Mutating a minibinder against Trypanosoma cruzi alpha-tubulin N-acetyltransferase 1

The target is the N-acetyltransferase domain of this enzyme, and the starting design is a 64-residue minibinder. All structures and outcomes here are a model's predictions of the interface, with nothing measured at the bench.

Target: SQVALLPKLSLPDGVTVWDGTALEYERRCNNVDEHAVHLMQTINILGIRSKEAQCLNTVLTSVARLRENRQARVYLLCQDGYGVGILKMGVKKLFVTHPSYSSLVEIDPLCVLDFFVDTSFQRKGFGKTLFDAMLLNEGLNPGEVAIDRPSVKFLAFLQKYYGLVEYTPQSNNFVVFHRYF

Starting design: MKRKIKVEIEIIDNEKDDDDKVFVRIRIYRDGNQPKLIALLFKVPKSDLEEEIKKAIEKLLKYI

Here is the predicted structure of the unmutated complex.
């Protein structure tokens, strides 16, 4: 089918983590059987699909963007040799309204910048697997991340699996749950 | 000249989960100080732990 345009990867089932440095190393030093090319194609294609699913004007996740921002990294979920989901993380400086004092505070949280599971693999627990792998690898509790423009669906996911509900609306379109503080 | 590959395997049991599954994190270091793979993470039942680690490592080491 046209969904099978993703190339087959040589990665095990599970979640791998990639930043610009790791991708460049893979391209230069470990591109046996086009492995690195297929990995980068997978990241780029899933980024485009994420953009389309969110109806955005620009792609949020790509190899090029990972090269541009050395603090950013993408968690890639693979199943049966194919990439099925991405979760992009990065640190952002934010000025947010404190829930107790109604004053602006400066924070530097790790942020979810893009989160997408392929439509053929949704509602099968892969989103939770991807998010849990990120939290474990980053050493974070669920409320310790900020979310860039979460969809209603993503907010429902966060409430369902992690009990994250309360936040103060911000002018910058990020969601920082009260539990962060 | 000798070349060393280091494999770190961590088995992480989140006691708050009510299933029989654990996370595994595998890191592979090629050429000493340069990690080849930042991390591989997957969740498996404890009963499948040995088999699933073996399969993951075999696939990760295919290109060394």
């Amino acid at each position: 089918s046209q969904v099978a345009l993703l190339p087959k990867l040589s990665l095990p089932d599970g979640v791998t983590v990639w930043d610009g440095t790791a991708l460049e190393y893979e391209r230069r030093c470990n591109n046996v059987d086009e492995h690195a090319v297929h990995l980068m194609q997978t990241i780029n294609i899933l980024g485009i699909r994420s953009k389309e699913a969110q109806c955005l004007n620009t792609v949020l996740t790509s190899v090029a963007r990972l090269r541009e921002n050395r603090q950013a990294r993408v968690y890639l979920l693979c199943q049966d040799g194919y990439g099925v989901g991405i979760l992009k993380m990065g640190v952002k400086k934010l000025f947010v309204t404190h829930p107790s004092y109604s004053s602006l505070v400066e924070i530097d949280p790790l942020c979810v910048l893009d989160f997408f599971v392929d439509t053929s693999f949704q509602r099968k627990g892969f989103g939770k697997t991807l998010f849990d792998a990120m939290l474990l690898n980053e050493g974070l509790n669920p409320g310790e991340v900020a979310i860039d423009r979460p969809s209603v669906k993503f907010l429902a996911f966060l409430q369902k699996y992690y009990g994250l509900v309360e936040y103060t609306p911000q002018s910058n379109n990020f969601v920082v749950f009260h539990r962060y503080f | 000249m000798k070349r060393k590959i280091k494999v770190e395997i961590e088995i992480i049991d989140n006691e708050k989960d009510d299933d029989d599954k654990v996370f595994v994190r595998i890191r592979i270091y090629r050429d000493g100080n340069q990690p080849k793979l930042i991390a591989l993470l997957f969740k498996v039942p404890k009963s499948d732990l040995e088999e699933e680690i073996k399969k993951a490592i075999e696939k990760l080491l295919k290109y060394i």

The binder's third strand pairs with a target strand, through backbone hydrogen bonds from A39 to target V17 and from L41 to target V15. On one side, binder I12, F23 and L41 cover the target helix carrying D132, A133, L136 and N137, and binder R25 hydrogen bonds to N137. On the other, binder L40 and the helix residues A56, K59 and L60 gather around target P12, with binder Y63 at target S10. Mutations always refer to the binder, and each mutant is compared with the working design, the best so far.

1. R25K changes the second-strand arginine that hydrogen bonds to target N137. If you make this mutation, predicted binding stays put. Lysine keeps the hydrogen bond, so one long, positive donor seems to serve as well as the other. The starting design remains the working design.

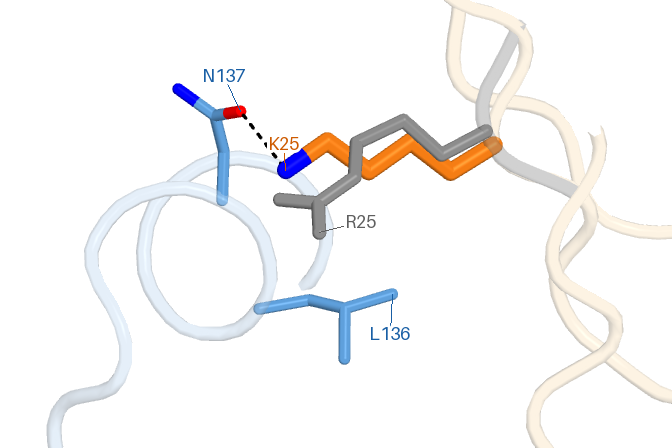
R25K near target L136 and N137, with the old side chain gray, the new one orange and target residues blue. Each close-up shows one of several predicted models, with close polar atoms joined by dashes; only those that persist from model to model count as bonds in the text.

2. L60F replaces a helix leucine that rests on target P12. Computed against the working design, the outcome is negative for binding. The phenylalanine leaves P12 and only grazes target T16, while binder F23 loses target D132. Some contacts form elsewhere, but the ring is probably too bulky for the space beside the proline. L60 stays.

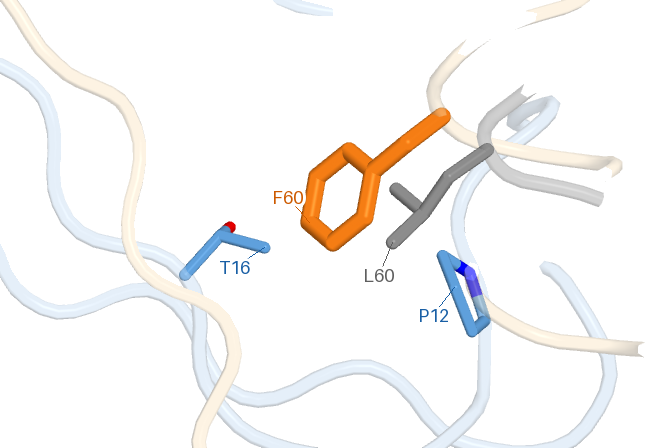
L60F with target P12 and T16.

3. F23N/L41K changes two residues that lie against target A133 and L136, with L41 also pairing with target V15. Flagging this mutant as probably far looser than the working design. The model finds no reliable placement for the binder. An amide and a charge likely suit this largely nonpolar patch poorly, though their effects cannot be separated. Neither is kept.

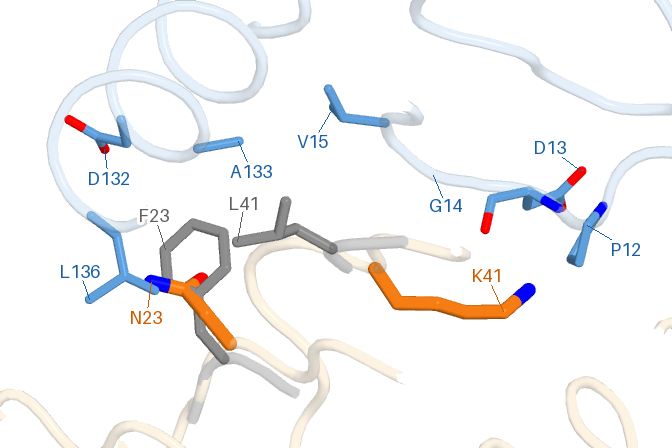
F23N/L41K laid onto the earlier pose, with target V15, D132, A133 and L136.

4. L40H/K54L alters the third-strand leucine lying over target P12, G14 and T16, and a helix lysine with no steady target contact. When the pair is introduced, the modelled complex is weaker. Histidine keeps the leucine's contacts and adds a hydrogen bond to the backbone of target D13, while L54 stays clear of the target. A polar ring may fit here less well than leucine, but K54L could also contribute. The pair is dropped.

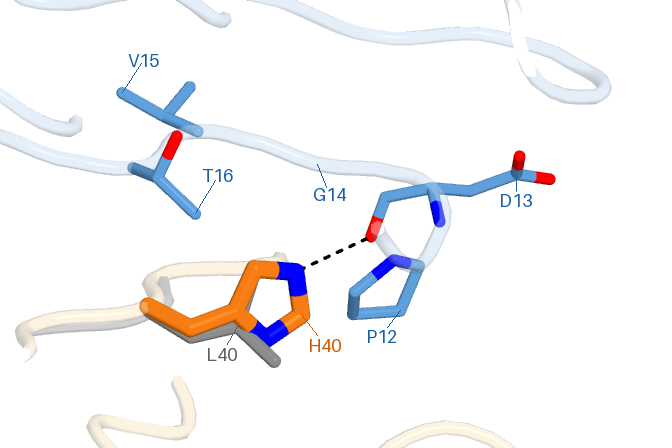
L40H with target P12, D13, G14 and T16.

5. F23Y/L41I changes the phenylalanine on target D132, A133 and L136, and the leucine on target A133, L136 and N137. If you make these mutations, predicted binding goes up. Y23 hydrogen bonds to D132 and still covers L136. I41 keeps the backbone bond to target V15 and packs against A133 and N137. The pair preserves the nonpolar cover while adding a polar partner for the aspartate and a strand-favoring side chain, and either could explain the gain. This becomes the working design.

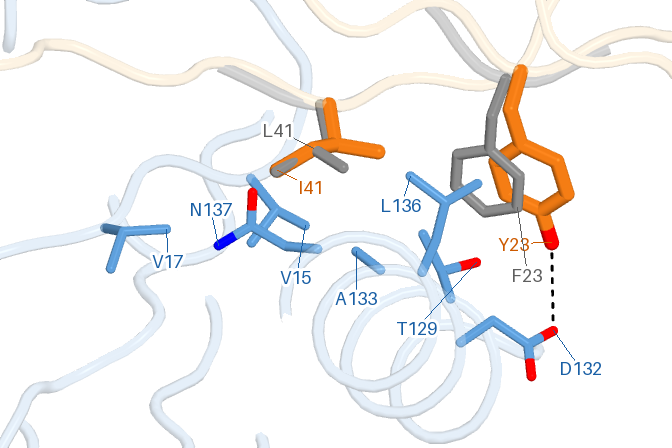
F23Y/L41I with target V15, D132, A133, L136 and N137.

6. R25T/R30D removes two second-strand arginines: R25 hydrogen bonds to target N137, and R30 lies on target Y25 and forms a salt bridge with target E26. Computed against the working design, the outcome is flat for binding. T25 only brushes target L136, but binder R27 now bonds to N137, and D30 hydrogen bonds to target Y25. These replacements may offset the losses. The working design is unchanged.

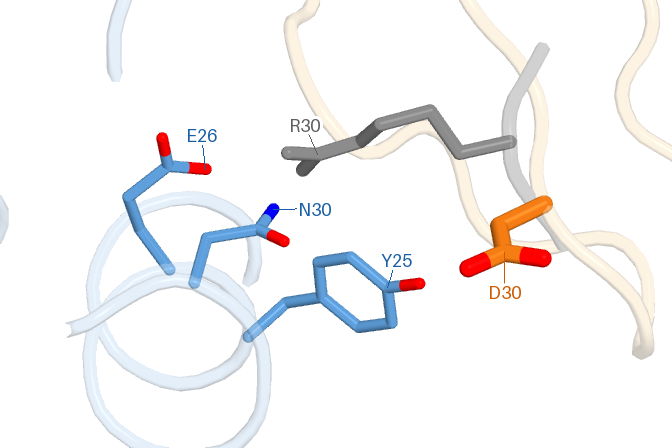
R30D with target Y25, E26 and N30.

7. L40Y puts a tyrosine in place of the leucine over target P12, G14 and T16. Flagging it as probably looser than the working design. Like histidine, tyrosine keeps those contacts and bonds to the backbone of target D13. However, binder A56 loses target P12 and binder Y63 loses target H35. The ring may crowd the binder's helix away from the target, at a cost the new bond does not repay. L40 stays.

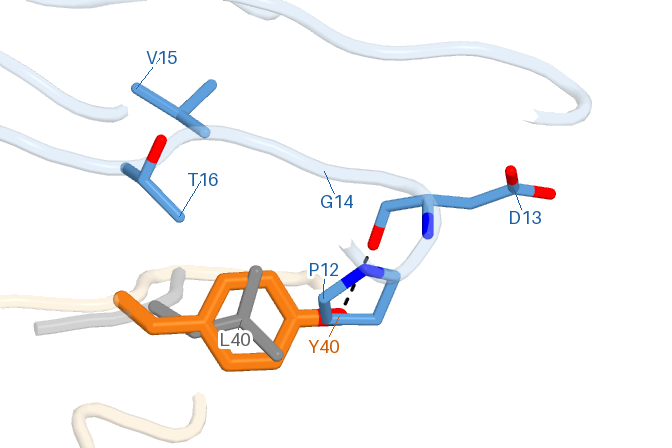
L40Y with target P12, D13, G14 and T16.

8. F42M/A56V changes a third-strand phenylalanine that skims target D13 and G14, and the helix alanine against target P12. When both are introduced, the predicted complex is weaker. M42 still skims D13 and V56 still meets P12, while binder Y63 loses target H35. Extra bulk beside the proline or loss of the ring at 42 could be responsible, and the contacts do not settle which. Neither is kept.

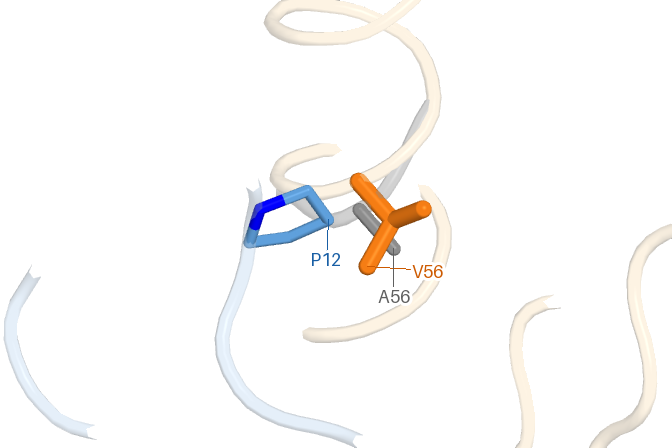
A56V with target P12.

9. L40P/F42I changes the residues flanking binder I41: L40 covers target P12, G14 and T16, and F42 lightly touches target D13 and G14. If you make these mutations, predicted binding goes down sharply, and no dependable pose emerges. Proline lacks a backbone NH and distorts strands, so it plausibly disrupts the pairing with the target, although F42I is not tested alone. Both are discarded.

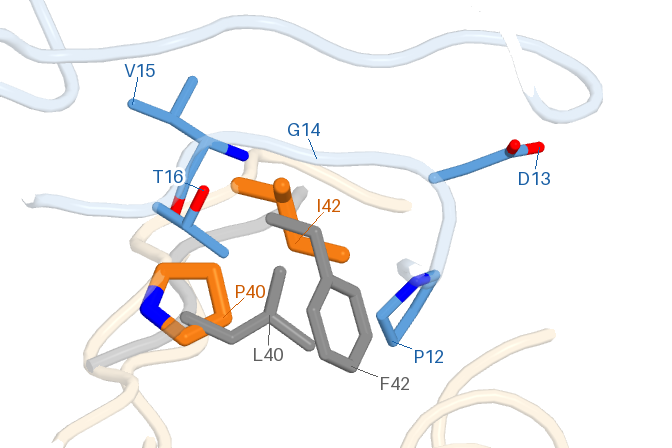
L40P/F42I laid onto the earlier pose, with target P12, D13, G14, V15 and T16.

10. L60V shortens the helix leucine on target P12. Computed against the working design, the outcome is flat for binding. Valine still reaches P12. Binder A56 loses its contact there, while binder I38 picks up target V17 and A22. Taken with L60F, this suggests that the position tolerates a smaller aliphatic side chain better than a large ring. L60 stays.

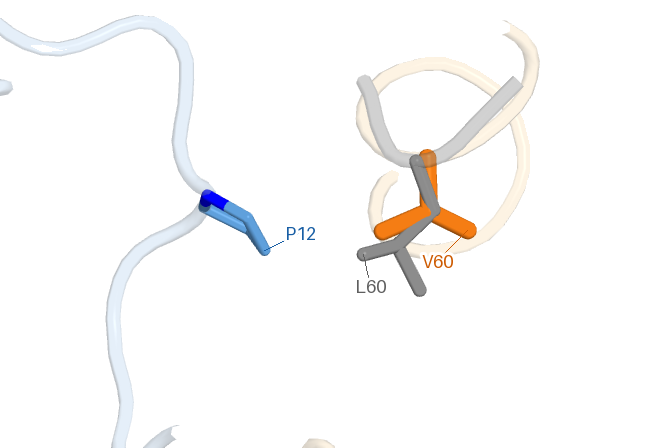
L60V with target P12.

11. A39T changes a third-strand alanine that, in the working design, only grazes target V15, T16, V17 and N137. Flagging it as probably tighter than the working design. Threonine packs against V17. Its branched side chain favors strands and fills more space than alanine, which likely firms up the junction between the two proteins. The gain comes even though binder K43 sits near the like charge of target K128. A39T joins the working design.

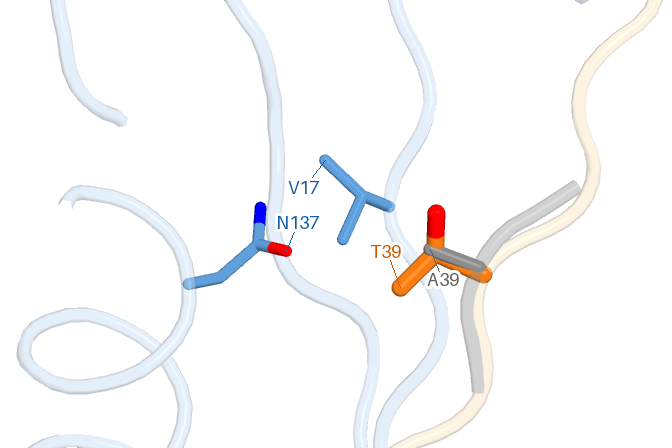
A39T with target V17 and N137.

12. N33R changes a loop asparagine with no steady target contact. When it is introduced, the modelled complex is no different. The arginine finds no lasting partner either, so its charge seems to add little. The working design keeps N33.

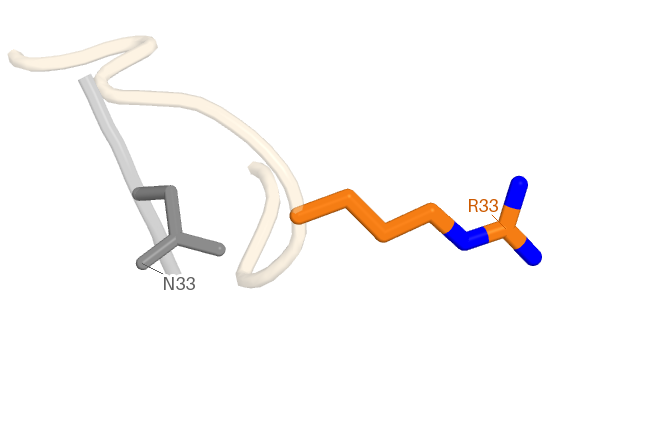
N33R with the old binder laid onto the new pose and no target residue close enough to be drawn.

13. R25V/F42D replaces the arginine bonded to target N137 and the phenylalanine at the fringe of target D13 and G14. If you make these mutations, predicted binding goes down steeply. The binder shifts: D42 hydrogen bonds to target T129, V25 barely reaches target L136, and binder T39 and L40 lose target V17 and P12, respectively. Since a short residue at 25 is tolerated in mutant 6, the new acid near target D13 is the likelier cause, though it is not isolated. The pair is dropped.

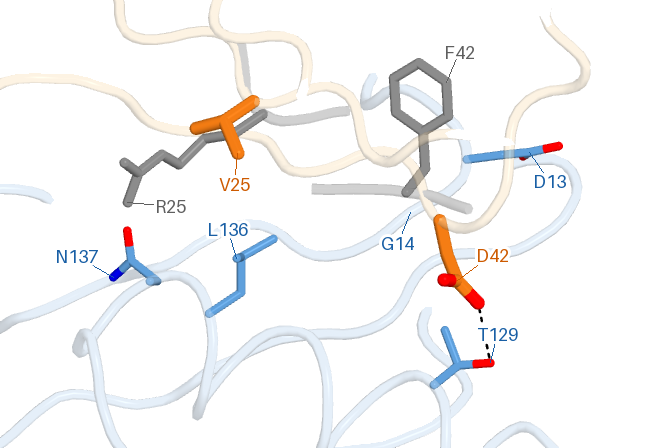
R25V/F42D with target D13, G14, T129, L136 and N137.

14. R25Y/R30I replaces the arginine on target N137 and the one on target Y25 and E26. Computed against the working design, the outcome is flat for binding. The new tyrosine both packs against N137 and hydrogen bonds to it. I30 has no stable contact, but binder Q34 takes over target Y25 and binder K36 takes over the salt bridge to E26. Neighbors again appear able to compensate. The working design stands.

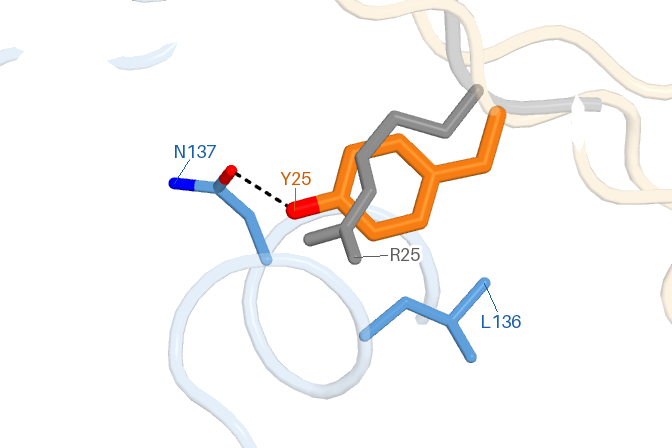
R25Y with target L136 and N137.

15. K36F/L40Y changes two third-strand residues, the lysine on target Y25 and the leucine on target P12, G14 and T16. Flagging this mutant as probably much looser than the working design. F36 lies against target T21 and Y25, and Y40 spreads from target P12 to T16, again bonding to the D13 backbone. L40Y is already unfavorable alone in mutant 7, and K36F may add to that, but the broader contacts do not explain so large a drop. Neither is kept.

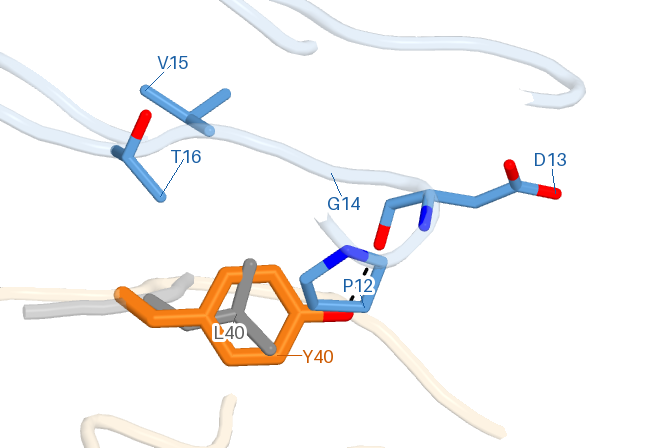
L40Y with target P12, D13, G14, V15 and T16.

16. N14T/N33R changes two loop asparagines, neither in steady contact with the target. When the pair is introduced, the predicted complex is tighter. The new residues also lack steady contacts. Elsewhere, binder K36 meets target A22, I38 meets target W18 and R25 gains a bond to the backbone of target N137, while Y23 loses target D132. N33R alone is neutral in this same background, which points to N14T or the combination. The effect is presumably indirect, and the contacts give no clear mechanism. Both enter the working design.

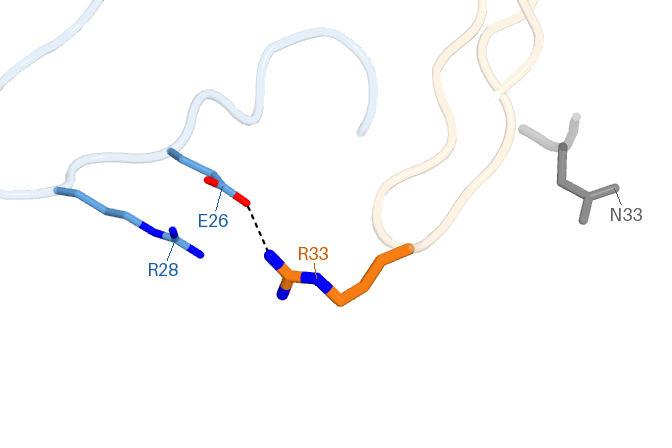
N33R with the old binder laid onto the new pose, near target E26 and R28.

17. Q34I/I38V changes a loop glutamine that grazes target E24 and E26, and the third-strand isoleucine on target W18. If you make these mutations, predicted binding goes down. The binder moves, leaving I34 just touching target Y25 and R28, and V38 just touching target E26. Binder Y23 regains target D132, but K62 loses target H35 and Y63 loses contacts with target S10 and L11. Valine may be too short to hold W18, though Q34I could share the responsibility. The pair is not kept.

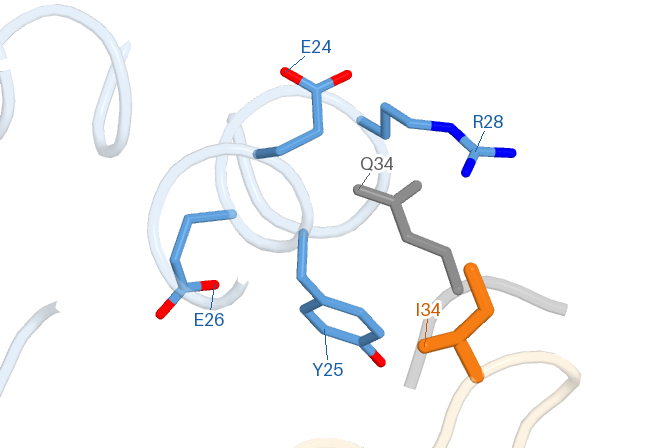
Q34I with target E24, Y25, E26 and R28.

The best design is mutant 16, carrying N14T/F23Y/N33R/A39T/L41I. Its modelled interface is confident, and it is predicted to bind far better than the starting design.

Final design: MKRKIKVEIEIIDTEKDDDDKVYVRIRIYRDGRQPKLITLIFKVPKSDLEEEIKKAIEKLLKYI

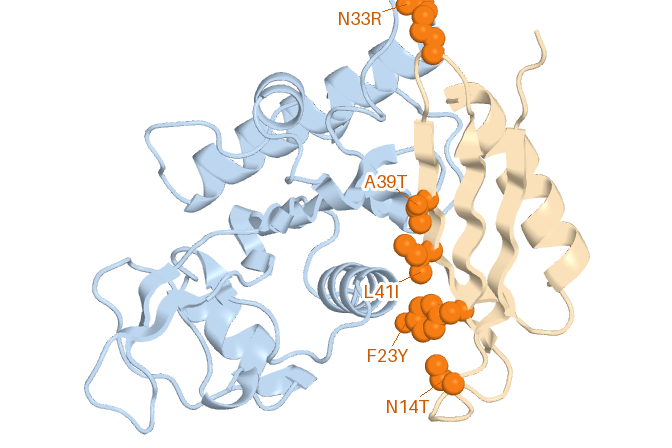
The whole final complex, with the target pale blue, the binder pale orange and side chains that differ from the start as orange spheres.

The predictions favor a binder that pairs its third strand with target V15 and V17, with threonine at 39 and isoleucine at 41. Against the target helix, they favor nonpolar cover for A133 and L136 from binder I12, I41 and an aromatic at 23. Tyrosine at 23 arrives together with I41, and its bond to target D132 is absent from the final model. Binder position 25 can reach target N137 with arginine, lysine or tyrosine, and neighbors appear able to cover for changes at 25 and 30.

Around target P12, the predictions favor compact aliphatic side chains: leucine at 40, alanine at 56, and leucine or valine at 60. Binder I38 on target W18 and Y63 against target S10, L11, W18, H35 and L39 complete that side, and the loop pair T14/R33 appears to help indirectly. They disfavor rings at 40 and 60, even when a ring adds a hydrogen bond. On the evidence of double mutants, they also argue against proline in the pairing strand, asparagine at 23 with lysine at 41, and replacing F42, especially in the pairs that bring proline to 40 or an acid to 42.